Mutating a minibinder against a bacterial acetyltransferase

A phenylalanine on a target helix, with lysines nearby, marks this site on the 30S ribosomal protein S5 alanine N-acetyltransferase from Lachnospiraceae. The structures and binding effects described here, however plausible, are computed rather than measured.

Target sequence: MKIEVTTDRLVLKVLNYDSAQKVLDFYLRNGSVFEKYEPVMGEDFYTLSHQRKLLDFEYKNIIKGIMVRYWIFEKDNPNRIIGTVSYRNIVRPIYESCTIGYKMDQEFLNRGYCSEAIRATIPVIARDYGVHRFEALILPDNKPSIHMVEKIGFKYEGLLKDKININGKRLDHCMYAYLANN

Starting 72-residue minibinder: SDDDLTPEEREFLELLHEYAKLKAQFQPGDSAAFSVDEMDEIEDAWDRAMDAAKKAGMERKFQRLFQAILYQ

Predicted structure:
């Protein structure tokens, strides 16, 4: 398991529960912006106790080999999380697939950081977890996300009707997929 | 060539199925959207399936299903 990936500008880390304060700070800075495309979180989510529990839960699932989450840092600022990229639902032997997710701090948008992180981690997940097919489910009106994954090389495969219930509303999602060269 | 399951093997497969259903129920997104209760339910189901696998002598088979598929 590769717990750190370095790029030209970034350090991408798997974190344990000791980093919960940094994760909490990230969510406190960005919670209202994230709600545009994601479920509204309850008040318990924005507590140190909850973030410790979540990090511990995710670390166990990373050890099981069914997900990986990298937290994104600028090389010059190891104390501030500026985003996250996750690879969830890692399924083998016959599917060789996972679902990618990502979030960026609103102050760090439009710098190519998210795409830099994804480009650096896809090869690691493909090699180390035997993934060939990377799926992204994107709300049709989330144009920045669509443009980013298209630039990375994801291809549109179709509209999935009523795919995810978000805040009590069943929403269509665009399926995008990236096929690794393995 | 008798395919009948022992009671222990049946319990393991039932608990593995329960784990898979819970995990699929929370599938839509980022695990960050899970409540503490949901995280606990998923981990409890996994622990019960692992314990049943041990009782049935199937622990290695269970672990192979969930190990990272980096080895070919």
């Amino acid at each position: 398991m590769k717990i750190e990936v370095t790029t030209d500008r970034l350090v991408l880390k798997v974190l344990n529960y000791d980093s919960a304060q940094k994760v909490l700070d990230f969510y406190l800075r960005n919670g209202s912006v994230f709600e545009k495309y994601e479920p509204v979180m309850g008040e318990d989510f924005y507590t140190l106790s909850h973030q410790r529990k979540l990090l511990d839960f995710e670390y166990k699932n990373i050890i099981k080999g069914i997900m990986v989450r990298y937290w994104i840092f600028e090389k010059d600022n190891p104390n501030r999380i500026i985003g996250t990229v996750s690879y969830r639902n890692i399924v083998r032997p016959i599917y060789e697939s996972c679902t990618i997710g990502y979030k960026m701090d609103q102050e760090f948008l439009n710098r190519g950081y998210c795409s830099e992180a994804i480009r650096a981690t896809i090869p690691v997940i493909a090699r180390d977890y035997g993934v060939h097919r990377f799926e992204a489910l994107i709300l049709p009106d989330n144009k920045p996300s669509i443009h980013m994954v298209e630039k990375i090389g994801f291809k549109y495969e179709g509209l999935l009707k009523d795919k995810i219930n978000i805040n009590g509303k069943r929403l269509d999602h665009c399926m995008y997929a990236y096929l690794a060269n393995n | 060539s008798d395919d009948d399951l022992t009671p222990e093997e049946r319990e393991f497969l039932e608990l593995l199925h329960e784990y898979a259903k819970l995990k699929a129920q929370f599938q839509p997104g980022d695990s960050a959207a899970f409540s503490v209760d949901e995280m606990d339910e998923i981990e409890d189901a996994w622990d019960r399936a692992m314990d049943a696998a041990k009782k049935a002598g199937m622990e290695r088979k269970f672990q192979r299903l969930f190990q990272a598929i980096l080895y070919q």

Each trial mutates the reference, meaning the best binder so far, beginning with the starting design. Mutated positions always belong to the binder.

Q: Binder G29 hydrogen-bonds through its backbone to target R88, M39 rests on target K53, L54 and F57, and I69 has no steady partner. Is G29->E/M39->F/I69->Q estimated to strengthen, weaken or preserve binding?

A: It weakens binding greatly, by this estimate. No reliable pose emerges, so contacts cannot explain the result. A rigid ring may fit poorly where flexible methionine lies.

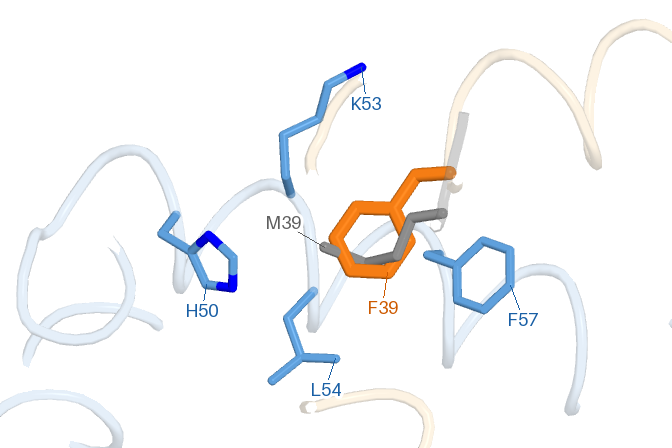
M39->F, with the old side chain gray, the new one orange, and target H50, K53, L54 and F57 blue. Here and below, any dashes link polar atoms that lie close in one sampled model; the description keeps to bonds found in a majority of the models.

Q: Binder M39 and I42, in the second helix, both touch target F57. Hypothetically, would M39->W/I42->G make binding worse or better?

A: Far worse, in the prediction, with no dependable pose. Tryptophan may crowd the interface, while glycine removes a hydrophobic side chain and tends to loosen helices.

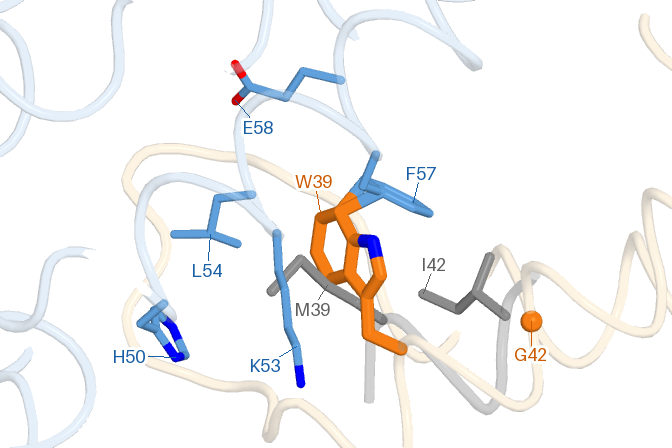
M39->W/I42->G beside target K53, L54 and F57.

Q: Binder D40 forms a salt bridge with target K53, and binder F66 leans on target I66. Is predicted binding lower or higher after D40->E/F66->I?

A: Neither; essentially the same, so the reference stays. Glutamate keeps the bridge, while isoleucine loses steady contact. New packing by the binder's loop against target R88 and N89 may compensate.

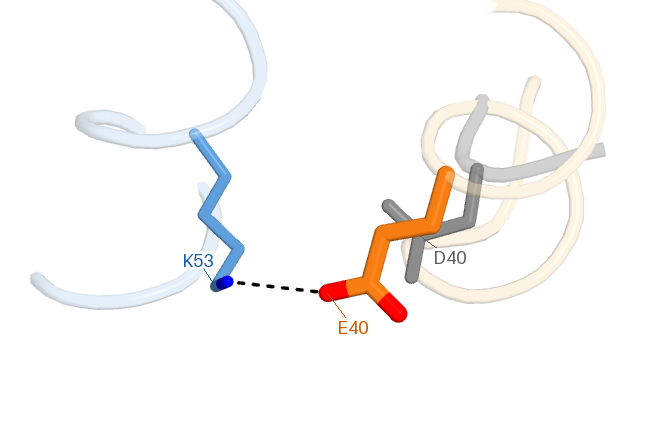
D40->E beside target K53.

Q: Binder F34, in the loop, lies against target F57. In the third helix, Q63 has no steady partner and Y71 grazes target R92. Does F34->L/Q63->M/Y71->A improve on the reference?

A: Yes, predicted binding improves greatly, and this becomes the reference. L34 retains the F57 contact, and M63 brushes target K64 and I66. A71 settles against target I94 and Y95, with a backbone hydrogen bond to Y95. A small side chain plausibly lets the helix approach, though the credit cannot be divided.

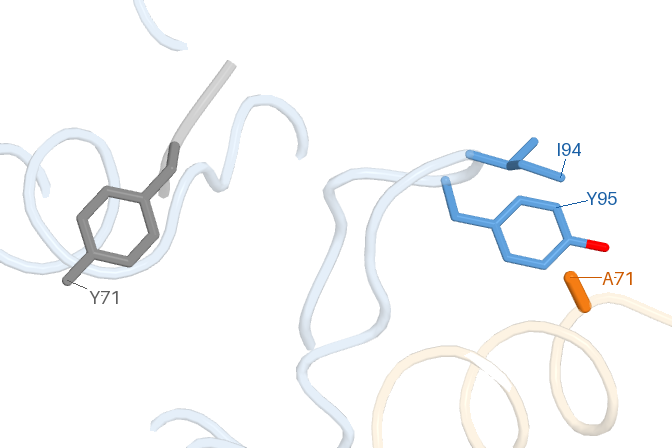
Y71->A near target I94 and Y95, with the old binder laid onto the new pose.

Q: Binder M39 spans target K53, L54 and F57, while binder W46 lies along target K64. What is the best estimate for M39->I/W46->R?

A: Binding weakens sharply, by this estimate, and no trustworthy pose remains. Arginine may repel K64, and branched isoleucine may be a poor substitute for methionine.

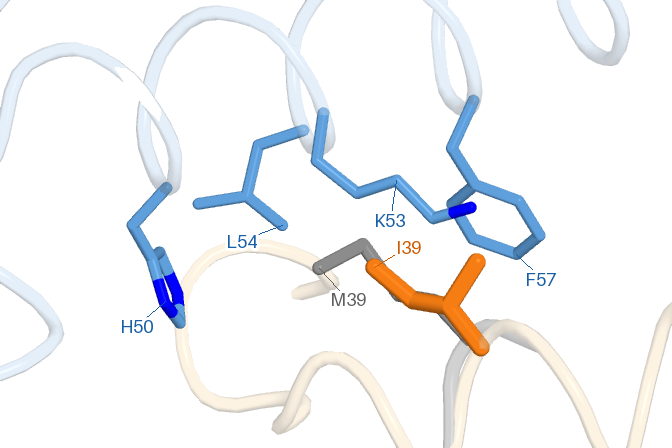
M39->I beside target H50, K53, L54 and F57.

Q: Binder D30 forms salt bridges with target R69 and K103, and binder A71 sits against target I94 and Y95. Would D30->L/A71->I make binding worse or better?

A: Worse, as modelled. The pose shifts, L30 touches target P39 instead of the basic residues, and I71 has no steady contact. Lost charge pairing and added bulk could both contribute.

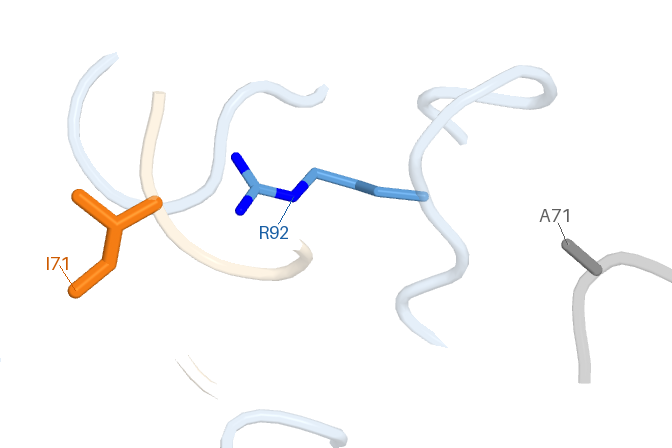
A71->I near target R92, with the old binder laid onto the new pose.

Q: Binder K23, in the first helix, skims target N61 and I66, and loop residue A33 just reaches target M41. Is predicted binding lower or higher after K23->W/A33->L?

A: Higher, and both mutations enter the reference. W23 lies against target I66 and N89, while L33 meets target E38, P39, M41 and F45. The hydrophobic replacements probably bury more surface.

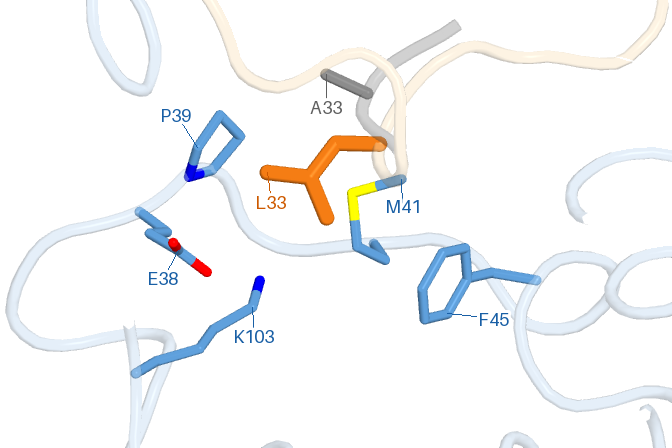
A33->L among target E38, P39, M41 and F45.

Q: Binder G29 grazes target R88, and binder L33 contacts target E38, P39, M41 and F45. Compared with the reference, does G29->Q/L33->F improve binding?

A: Yes, computed binding improves, making this the reference. Q29 reaches target I164 and hydrogen-bonds to the backbone of target N165. F33 keeps leucine's partners except F45. The added reach may help, but neither mutation is tested alone.

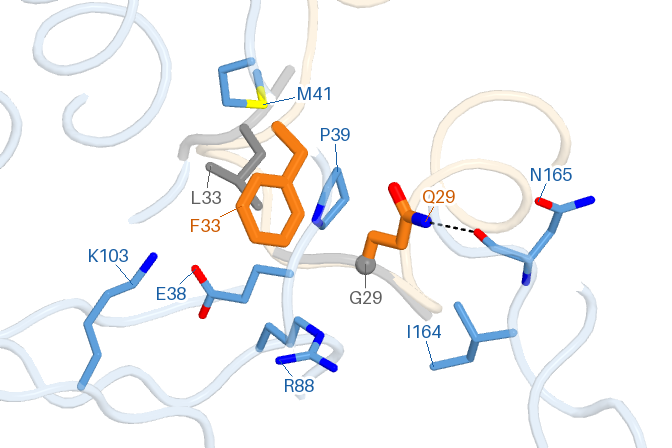
G29->Q/L33->F with target E38, P39, M41, I164 and N165.

Q: Binder M39 touches target K53, L54 and F57. Binder E43 also touches F57 and pairs with target K53 and K60. Binder Q67 hydrogen-bonds to the target backbone at I90 and R92. Does M39->L/E43->V/Q67->W strengthen, weaken or preserve binding?

A: It weakens binding greatly, by this estimate. L39 loses K53, V43 keeps only F57, and W67 gives up the R92 hydrogen bond. Tryptophan's packing against target I66, V91 and R92 apparently cannot repay these losses.

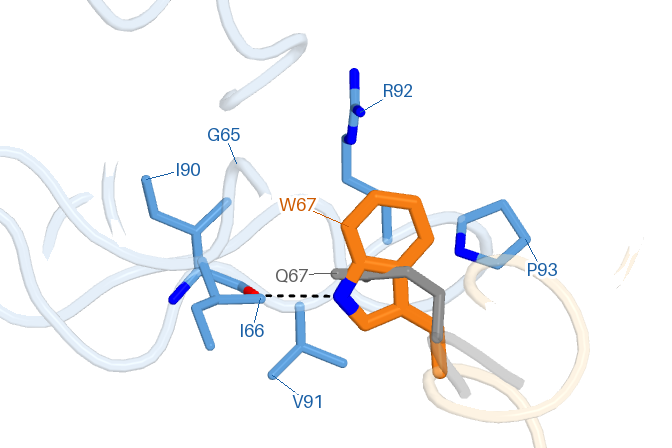
Q67->W beside target I66, I90, V91 and R92.

Q: Binder Q29 contacts target I164 and N165, F33 covers target E38, P39 and M41, and W46 leans on target K64. Would Q29->G/F33->A/W46->D make binding worse or better?

A: Better, according to the prediction, and this becomes the reference. G29 and A33 make only glancing contact, but D46 forms a salt bridge with K64, which also gains a hydrogen bond from binder Y19. Binder P28 and D30 now press on target T99 and R88, respectively. Charge pairing and a reseated loop may outweigh the lost packing.

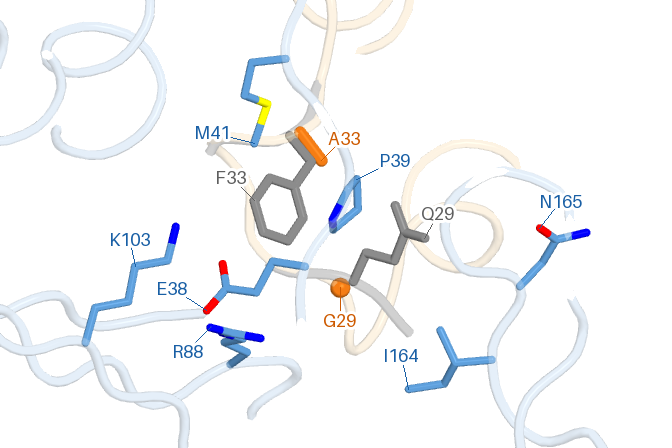
Q29->G/F33->A with target M41, R88, I164 and N165.

Q: Binder W23 touches target N61 and I66, G29 skims target R88, and Q67 bonds to the target backbone at I90 and R92. Is predicted binding lower or higher after W23->Y/G29->D/Q67->E?

A: Lower. Y23 loses N61, although D29 gains a backbone hydrogen bond to R88. E67 gains a salt bridge with R92 but loses the I90 bond, probably because glutamate lacks glutamine's hydrogen-bond donor. Lost loop contacts may also count.

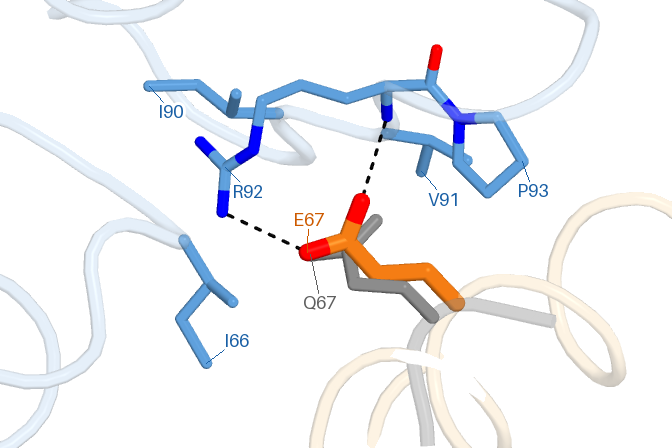
Q67->E beside target I90, R92 and P93.

Q: Binder P28 touches target T99 and binder A71 touches target P93, while their backbones bond to target R88 and Y95, respectively. Does P28->H/A71->L improve on the reference?

A: No, predicted binding declines steeply. H28 merely brushes target R88 and I164. L71 contacts target V91, I94 and Y95, but both backbone bonds disappear. Proline's rigidity and alanine's small size may position the backbone for them.

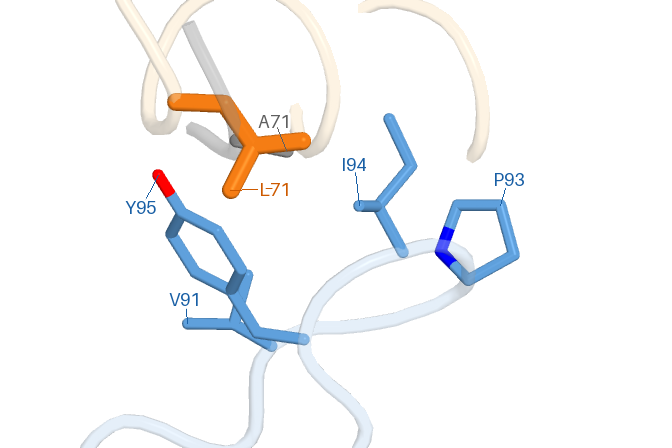
A71->L among target V91, P93, I94 and Y95.

Q: Binder Y19 hydrogen-bonds to target K64, L34 rests on target F57, and D40 pairs with target K53. What is the estimated effect of Y19->R/L34->I/D40->H?

A: Binding weakens greatly, by this estimate. R19 bonds to target N61 instead, I34 keeps F57, and H40 hardly reaches K53. A more positive binder face probably suits these lysines poorly.

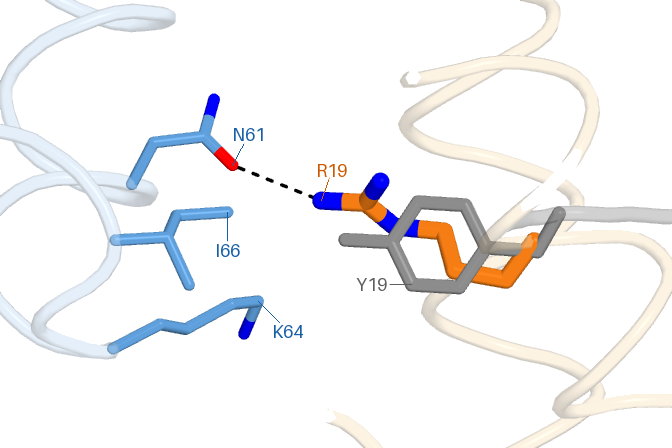
Y19->R near target N61, K64 and I66.

Q: Binder G29 grazes target R88, E43 pairs with target K53 and K60, and M63 lies on target K64. Would G29->Y/E43->W/M63->W make binding worse or better?

A: Worse, as computed. Y29 reaches target I164 and N165, W43 meets target F57 and K60, and W63 meets target K64 and I66. The aromatic packing seemingly fails to replace the salt bridges of E43 and the lost hydrogen bond from binder Y19.

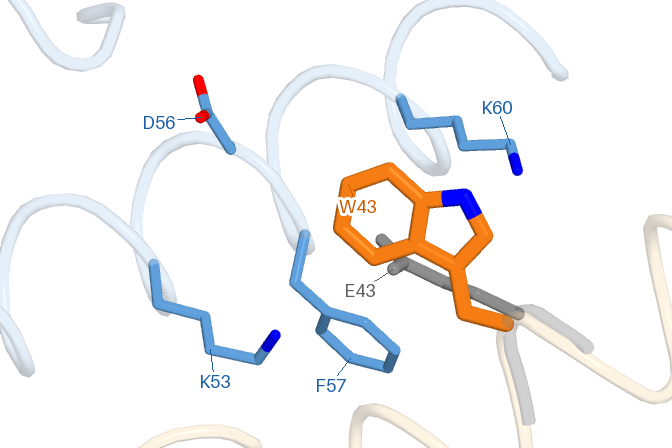
E43->W beside target K53, D56, F57 and K60.

Q: Binder M39 contacts target K53, L54 and F57, F66 contacts target I66, and A71 contacts target P93 and Y95. Is predicted binding lower or higher after M39->I/F66->M/A71->Y?

A: Much lower. I39 keeps the same partners, M66 has none that persists, and Y71 trades target P93 for V91. The binder's loop also loses hydrogen bonds to target R88 and N89, suggesting that the changed shapes disturb its seating.

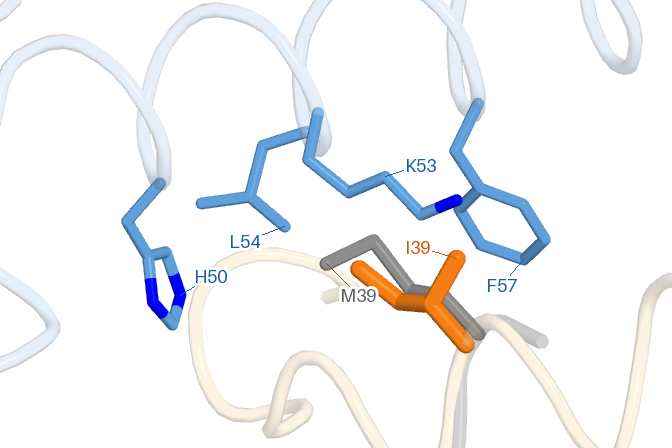
M39->I among target H50, K53, L54 and F57.

Q: Binder D30 forms salt bridges with target R69, R88 and K103, near acidic target E38 and E58. Binder A33 brushes target M41. Does D30->N/A33->L improve on the reference?

A: No, predicted binding declines sharply. N30 still touches and hydrogen-bonds to R88 but forms no salt bridges, and L33 contacts target P39 and M41. Since L33 appears in an earlier improvement, the missing charge is the likelier cause.

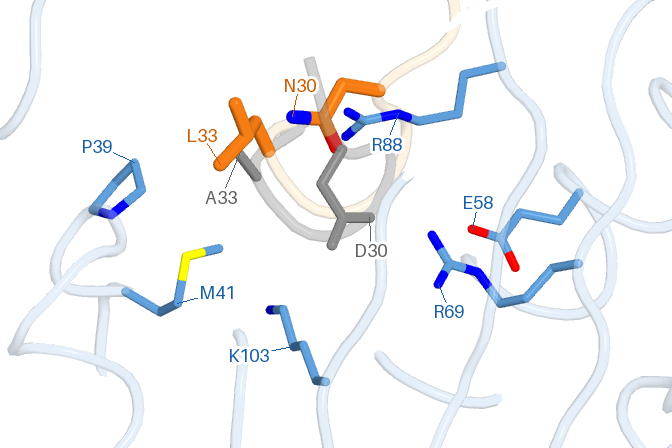
D30->N/A33->L with target P39, M41, R69, R88 and K103.

Q: Binder A32 rests on target F45, A68 skims target P93, and A71 meets target P93 and Y95. Does A32->G/A68->S/A71->Y strengthen, weaken or preserve binding?

A: It weakens binding greatly, by this estimate. G32 keeps only faint contacts and S68 no steady ones. Y71 retains Y95 and adds target N89 and V91, but binder Q27 loses its hold on N89. Tyrosine may displace the loop, and glycine may slacken it.

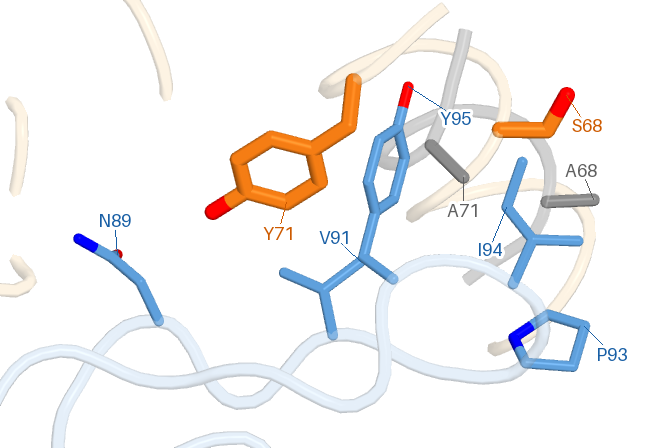
A68->S/A71->Y near target N89, V91, P93 and Y95.

The best design overall comes from the Q29->G/F33->A/W46->D trial. It differs from the start by K23->W/F34->L/W46->D/Q63->M/Y71->A and is predicted to bind far better, with a confidently modelled interface.

Final sequence: SDDDLTPEEREFLELLHEYAKLWAQFQPGDSAALSVDEMDEIEDADDRAMDAAKKAGMERKFMRLFQAILAQ

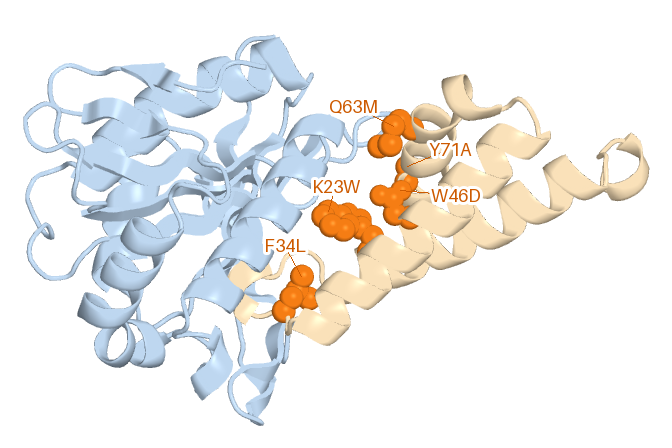
The final complex, with the target pale blue, the binder pale orange and side chains that differ from the start as orange spheres.

Because every trial combines mutations, preferences at single positions remain inferences. The predictions favor hydrophobic binder residues L34, M39 and I42 around target F57, and every variant that replaces M39 fares far worse. They also favor aspartate at binder position 30, facing target R69, R88 and K103, and acids at 40, 43 and 46, facing target K53, K60 and K64.

Elsewhere on the binder, they favor Y19 and M63 near target K64, W23 against target I66, P28 and A32 in the loop, a hydrogen-bond donor such as glutamine at 67, and a small alanine at 71. Positions 29 and 33 accept more than one size. The changes to avoid, by these predictions, are neutralizing the acids, adding positive charge near the target's lysines, enlarging position 71, and replacing the packed side chains at 32 or 42 with glycine.